How does an antibody hold a surface that mixes exposed rings with charges of both signs? This site, on a hemerythrin-like domain-containing protein from Cyanophyceae, posed that problem. It combined a partly hydrophobic helical face with an arginine and an acidic loop, and any polar group buried there would need a partner to replace the water it lost.

The target sequence was: MSFDMYSGNLHDAIHPHEEYLLAIAANAPKKYPELTALRDRFYDDPRISVEQCDALLHELIDLLSDHVNKNDIISVNLISRLLSFFSLARRSDRAIVCKSD

The starting antibody Fv was: VH: DVQLQESGPSLVKPSQTLSLTCSVTGDSVSRGAWSWIRKFPGNRLEYMGFVNSKDRTYYNPSLKSRISITRDTSKNQYYLDLNSVTTEDTATYYCANGFLEYWGQGTLVTVSA VL: DIVLTQSPATLSVTPGNSVSLSCRASQSIFLNVHWYQQKSHESPRLLIKYANIRASGIPSRFSGSGSGTDFTLSINSVETEDFGMYFCQQDDNKPYTFGGGTKLEIK

Predicted complex (target, then binder):
């Protein structure tokens, strides 16, 4: 089971073994409010607006910096992959449609 | 503050359907996922399944032909139905949210003739 | 099904001492292990999520470590309220499964 994200033909997912990243962010909700909100809506097939995508990009950059400082290569690669997806989705000027099973 | 509370019969006869209710306060069953877990005598825990806000369900394959989990958003409740019970279904039944962060107090259900 | 094997089954400790509880998975579950405490006549209480993240309100004397197949819950300077059952649980692969538990008791 995964959390699938779509922007037109663009697709990425948060797989079960990757969900820990959202839990890390949700432990600091004042720093990561949009990632926390995404986790709160995890089972609700959320839509991510263009404005929310902008905020998520900022939060993912901050999260990336923290994990680079920790030398956590697995998390850095995951965050970088998500940054690529959200950056491309943002340039498409489309809301992201999510689906969880 | 999120609270969950199980209610239902404490004694069920073999071959009958076990039906339990989870009442939720401090959150809405219209959002998220809502789970049932049971603990057998001897401290063995079994994850039974969940229902989510789109009424999609997951059921443990060991139970899939016998189990049904449903919700009623107007009452802010969700339910467990377990068909054709045997004495092996004797357990303490817990409701919990989808991330298993909030649990009910548990209700002991005994299956006996 | 992924089997979680907890050891020891029972651990006796004098308050103030530190302990480590083991959970081993039958295959890699990455970081997808969660730890629960259950005291007599209480519901399970989430302590640690995703191997090493303390849940909200959990004292810093509880910590988790490990990845893949081998996981540890550590309790530094055990307090009297810490006695009870401890379970690990995985949600990497369905069906989700629990370990058999470790009983932490006063020595």

Nothing here was measured: the structures were computed, and each change was judged by how a prediction model rated the interface. H: and L: mark the antibody's heavy and light chains, each numbered sequentially, and residues without a prefix belong to the target.

In the starting model, the light chain lay along the helix from Pro16 to Asn27, while the heavy chain met Arg39 and the loop from Phe42 to Asp45. Each design was built on, and compared with, the best one so far, which we call the template.

We begin with L:N32S, which reduced predicted binding. In CDR-L1, L:Asn32 had made a hydrogen bond to the backbone of Pro16. Serine only grazed Pro16 and His17, and was probably too short to reach the same partner.

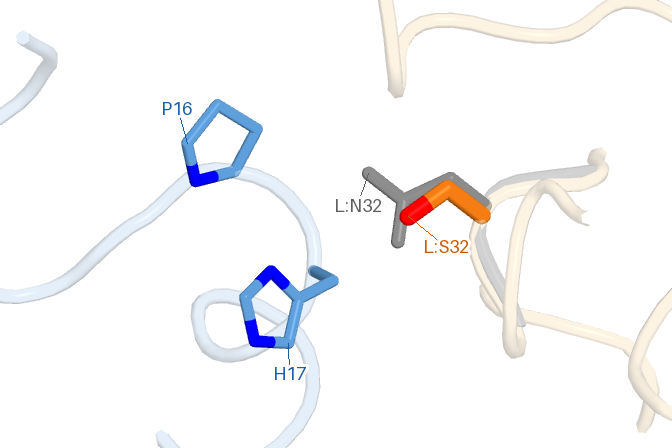
L:N32S beside Pro16 and His17, with the old side chain in gray, the new one in orange and target residues in blue. The close-ups each come from a single predicted structure, whose polar contacts are dashed; the text counts only contacts that most of the models share.

The next design paired H:D55K with H:R56S in CDR-H2 and was predicted to bind worse. Position H:55 made no lasting contact with either side chain. H:Arg56, however, had formed a salt bridge with Asp45 and a hydrogen bond to the backbone of Ser100, and serine kept neither. That loss was the likelier cause, although the substitutions were not separated.

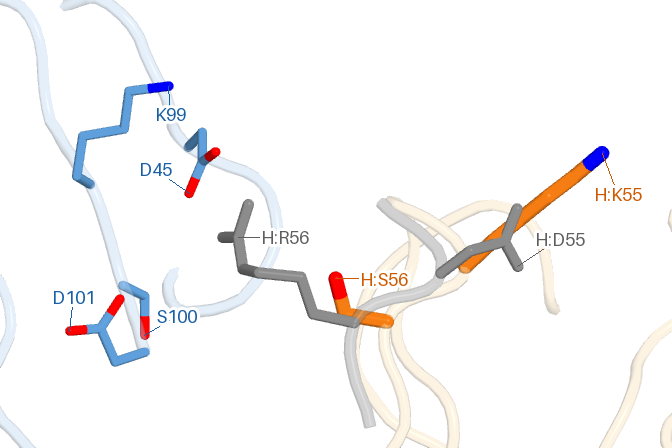
H:D55K and H:R56S, shown with Asp45, Lys99, Ser100 and Asp101.

With H:F99R and H:E101D in CDR-H3, predicted binding improved. H:Phe99 had rested against Arg39, Phe42 and Tyr43. Arginine stayed against Arg39 and Tyr43 and added a hydrogen bond to the backbone of Arg39, at the price of bringing like charges together. Meanwhile, H:Asp101 lost the salt bridge that the longer glutamate had made with Arg39. The backbone bond may have outweighed these costs, but the gain belonged to the pair, and both entered the template.

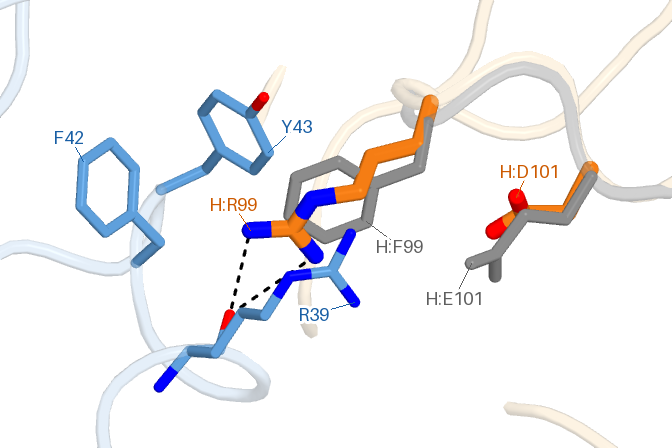
H:F99R and H:E101D near Arg39, Phe42 and Tyr43.

In CDR-H1, H:G32R greatly reduced predicted binding. The glycine backbone had been hydrogen-bonded to Asp44. Arginine instead formed a salt bridge with Asp40, while neighbouring residues took up contacts with Asp44 and H:Arg99 lost its bond to Arg39. Making room for a large side chain seemed to disturb more than the new ion pair repaid.

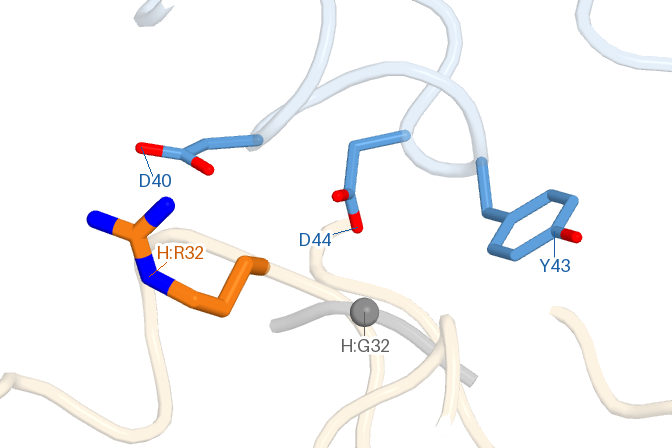
H:G32R with Asp40, Tyr43 and Asp44.

The design carrying L:D92L, in CDR-L3, was predicted to bind better. Aspartate had only brushed Pro16 and His17, whereas leucine settled against both, and L:Lys94 gained a salt bridge to the target's Asp101. A nonpolar side chain plausibly suited these two rings better than a carboxylate, which is costly to strip of water. The leucine joined the template.

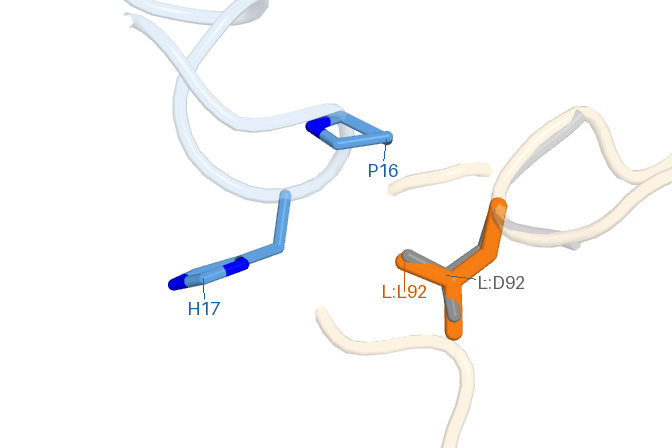
L:D92L beside Pro16 and His17.

L:F30Y left predicted binding essentially unchanged. Both rings lay against His17 from CDR-L1, and the added hydroxyl found no hydrogen-bond partner on the target. The template kept phenylalanine.

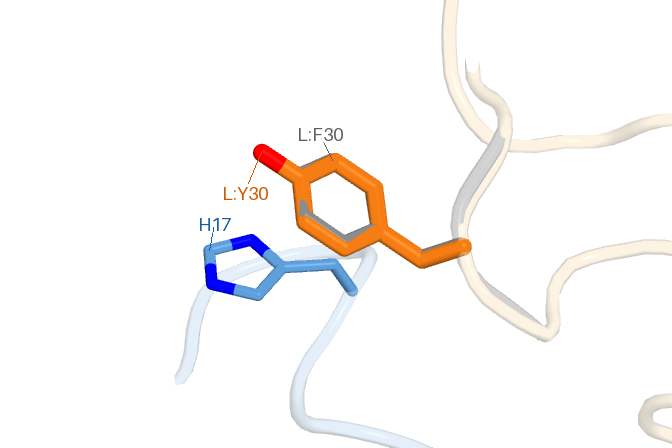
L:F30Y next to His17.

Back in CDR-H3, H:R99Q reduced predicted binding. Glutamine removed the like-charge pairing and still made a hydrogen bond to Arg39, but it lacked arginine's backbone bond and its snug fit against Arg39 and Tyr43. Reach and fit apparently mattered more here than relief from repulsion.

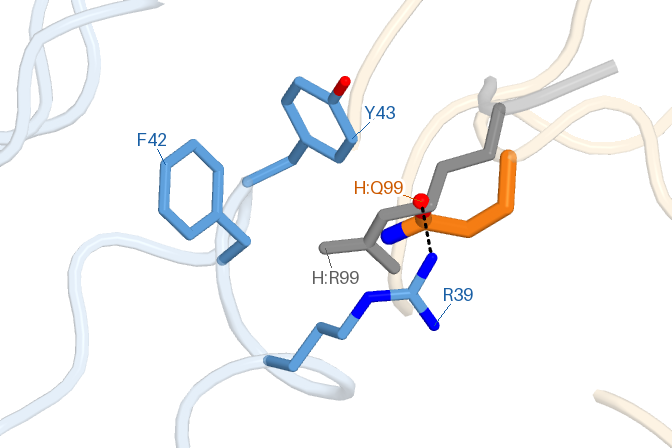
H:R99Q with Arg39, Phe42 and Tyr43.

Combining H:S53Y with L:F30N gave a design predicted to bind much worse. In CDR-H2, H:Ser53 had been hydrogen-bonded to Asp44. Tyrosine spread across Tyr43, Asp44 and Asp45 and bonded to Asp45 instead. Around it, H:Arg56 lost its salt bridge and H:Ala33 left Tyr43, although H:Arg31 and H:Lys54 gained salt bridges. L:Asn30 still touched His17. The bulky tyrosine may have upset the fit along the acidic loop, but losing the light-chain ring could also have contributed.

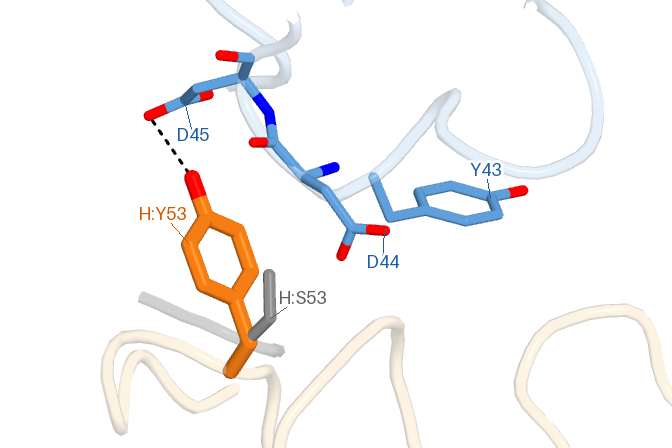
H:S53Y alongside Tyr43, Asp44 and Asp45.

For H:R99D together with L:F30L, predicted binding fell sharply. The template's arginine had engaged Arg39 and Tyr43, and its phenylalanine His17, but the new design could not be placed reliably on the target, so there were no new contacts to interpret. An aspartate near Arg39 might look attractive, yet charge matching was not enough in this combination.

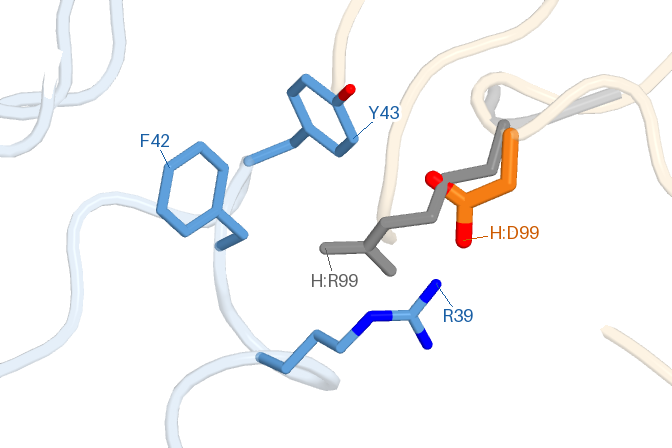
H:R99D, with Arg39, Phe42 and Tyr43 drawn.

Another design joined H:G32R to L:R54W, and its predicted binding was reduced. H:Arg32 again gave up the glycine's backbone bond to Asp44, this time merely skimming Asp40 and Asp44 while H:Ala33 and H:Ser53 made backbone bonds to Asp44. In CDR-L2, tryptophan bonded through its backbone to Asn27, which L:Arg54 had hardly reached in the template. Given its earlier result alone, H:G32R was the likelier liability.

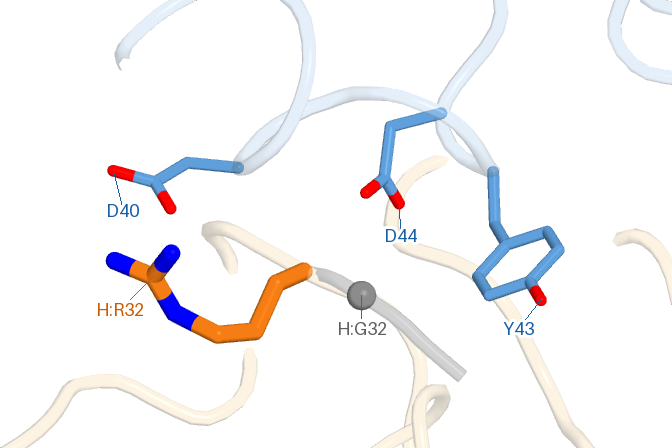
H:G32R near Asp40, Tyr43 and Asp44.

H:S53E with L:F30W was predicted to bind far worse. Glutamate replaced the serine's hydrogen bond with a negative charge close to both Asp44 and Asp45. The salt bridges from H:Arg56 to Asp45 and from L:Lys94 to Asp101 disappeared, while tryptophan maintained contact with His17. Repulsion from the acidic loop was a natural explanation, though the tryptophan's share remained unknown.

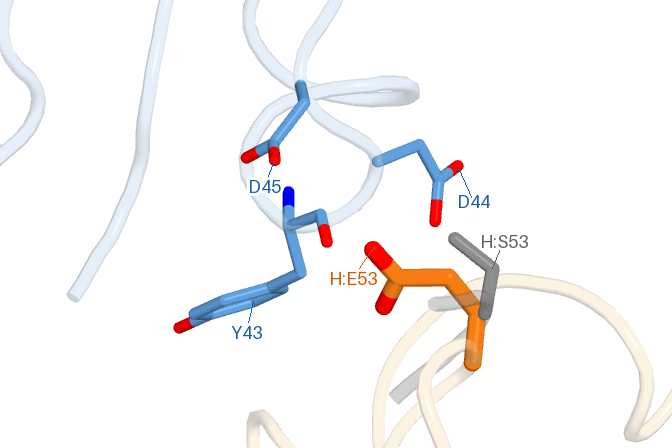
H:S53E with Tyr43, Asp44 and Asp45.

Two substitutions in CDR-H2, H:F50I and H:N52T, improved predicted binding. Neither residue at H:50 had a persistent contact with the target. H:Asn52 had been hydrogen-bonded to the backbone of Tyr43; threonine instead nestled against that residue, and H:Ser53 took over the backbone bond. H:Lys54 gained contact with Asp44 and H:Arg56 with Lys99, while H:Arg99 left Tyr43 and L:Lys94 lost its salt bridge. The loop may have seated better as a whole, and neither substitution could be credited alone. Both were carried into the template.

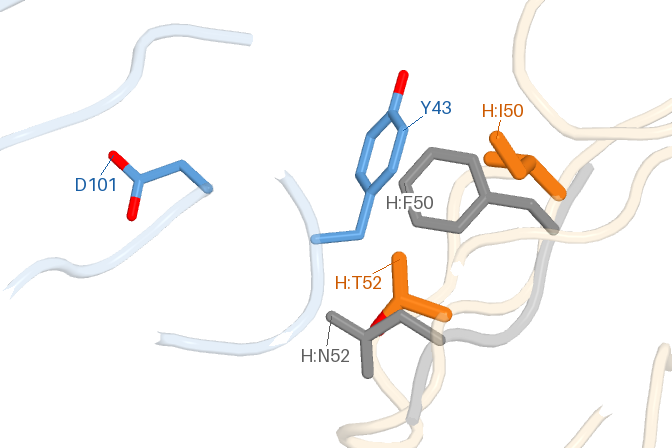
H:F50I and H:N52T, shown with Tyr43 and Asp101.

When H:A33T was combined with L:F30V, predicted binding was reduced. Threonine still met Tyr43 from CDR-H1, as alanine had, and valine still met His17. But the recently gained contacts of H:Thr52, H:Lys54 and H:Arg56 vanished, even as the light chain picked up hydrogen bonds to Asn27. The branched threonine may have crowded CDR-H2, or valine may have covered His17 less well.

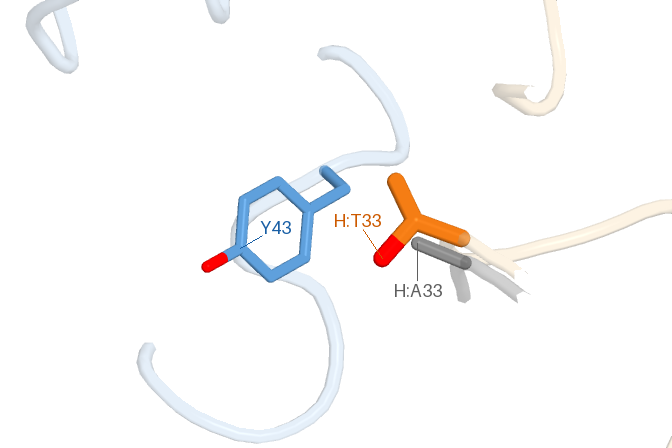
H:A33T against Tyr43.

L:L31I and L:R54S together made no appreciable difference to predicted binding. Isoleucine lay against Tyr20 as leucine had, and serine, like arginine, was only marginally in touch with Asn27. L:Ile53 lost its contacts with Ala23 and Ile24 at no evident net cost. The template stayed as it was.

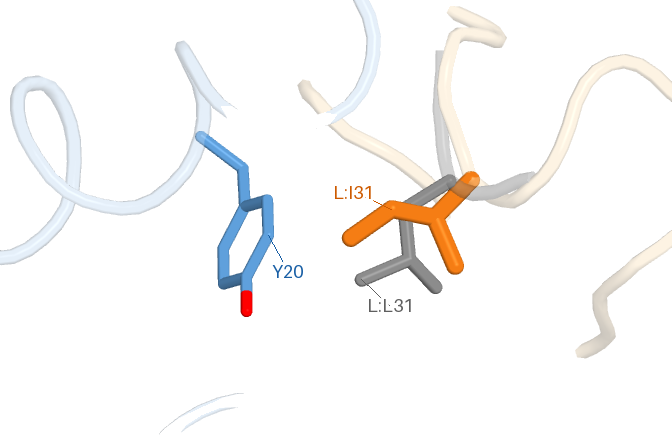
L:L31I beside Tyr20.

The pairing of H:S53T and L:N32D was predicted to bind much worse. Threonine touched Asp44 but lost the serine's hydrogen bonds to Asp44 and the backbone of Tyr43. H:Thr52 left Tyr43, and new salt bridges from H:Arg31 and H:Lys54 did not rescue the design. L:Asp32 lost the bond to Pro16, as expected for a carboxylate that cannot donate to a backbone carbonyl. Two conservative-looking substitutions had each removed hydrogen bonding, and either could have driven the decline.

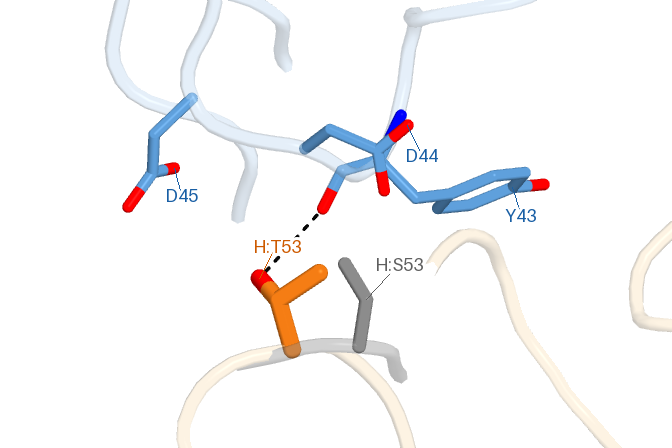
H:S53T with Tyr43, Asp44 and Asp45.

The best design overall therefore carried H:F50I, H:N52T, H:F99R, H:E101D and L:D92L. It had a confidently modelled interface and was predicted to bind far better than the starting antibody.

Its sequence was: VH: DVQLQESGPSLVKPSQTLSLTCSVTGDSVSRGAWSWIRKFPGNRLEYMGIVTSKDRTYYNPSLKSRISITRDTSKNQYYLDLNSVTTEDTATYYCANGRLDYWGQGTLVTVSA VL: DIVLTQSPATLSVTPGNSVSLSCRASQSIFLNVHWYQQKSHESPRLLIKYANIRASGIPSRFSGSGSGTDFTLSINSVETEDFGMYFCQQDLNKPYTFGGGTKLEIK

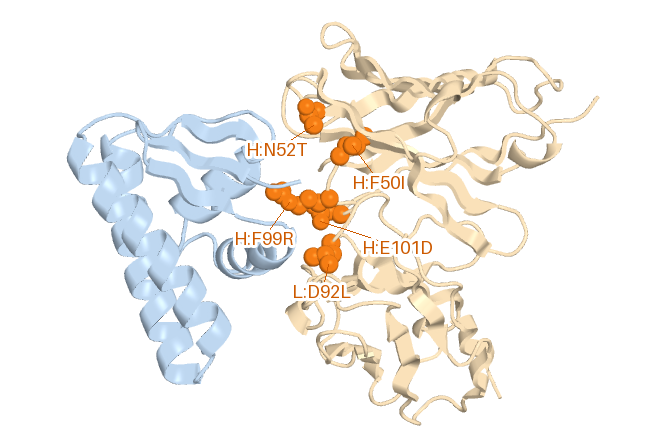
The whole final complex, with the target in pale blue, the binder in pale orange and side chains that differ from the start as orange spheres.

So what did this target want? Along the helix, the predictions favored nonpolar cover and a well-placed hydrogen-bond donor: leucine at L:92 against Pro16 and His17, and asparagine at L:32 reaching the Pro16 backbone. Phenylalanine or tyrosine served at L:30, and an aliphatic residue at L:31 met Tyr20. L:Tyr50 covered Glu19, Tyr20 and Ala23, though it was never varied.

At the acidic loop, they favored small residues close in: glycine at H:32, alanine at H:33, serine at H:53, and threonine at H:52 in company with isoleucine at H:50. A long, positive side chain at H:56 reached Asp45 and Ser100. At H:99, arginine was preferred to glutamine despite the neighbouring Arg39, apparently for its reach and backbone bond.

The predictions argued against arginine at H:32 and against giving up the donor at L:32. With less certainty, since those changes came in pairs, they also disfavored bulk or negative charge at H:53, serine at H:56 and aspartate at H:99. New salt bridges repeatedly appeared in designs predicted to bind worse, so they were no substitute for preserving the fit and hydrogen bonds around them.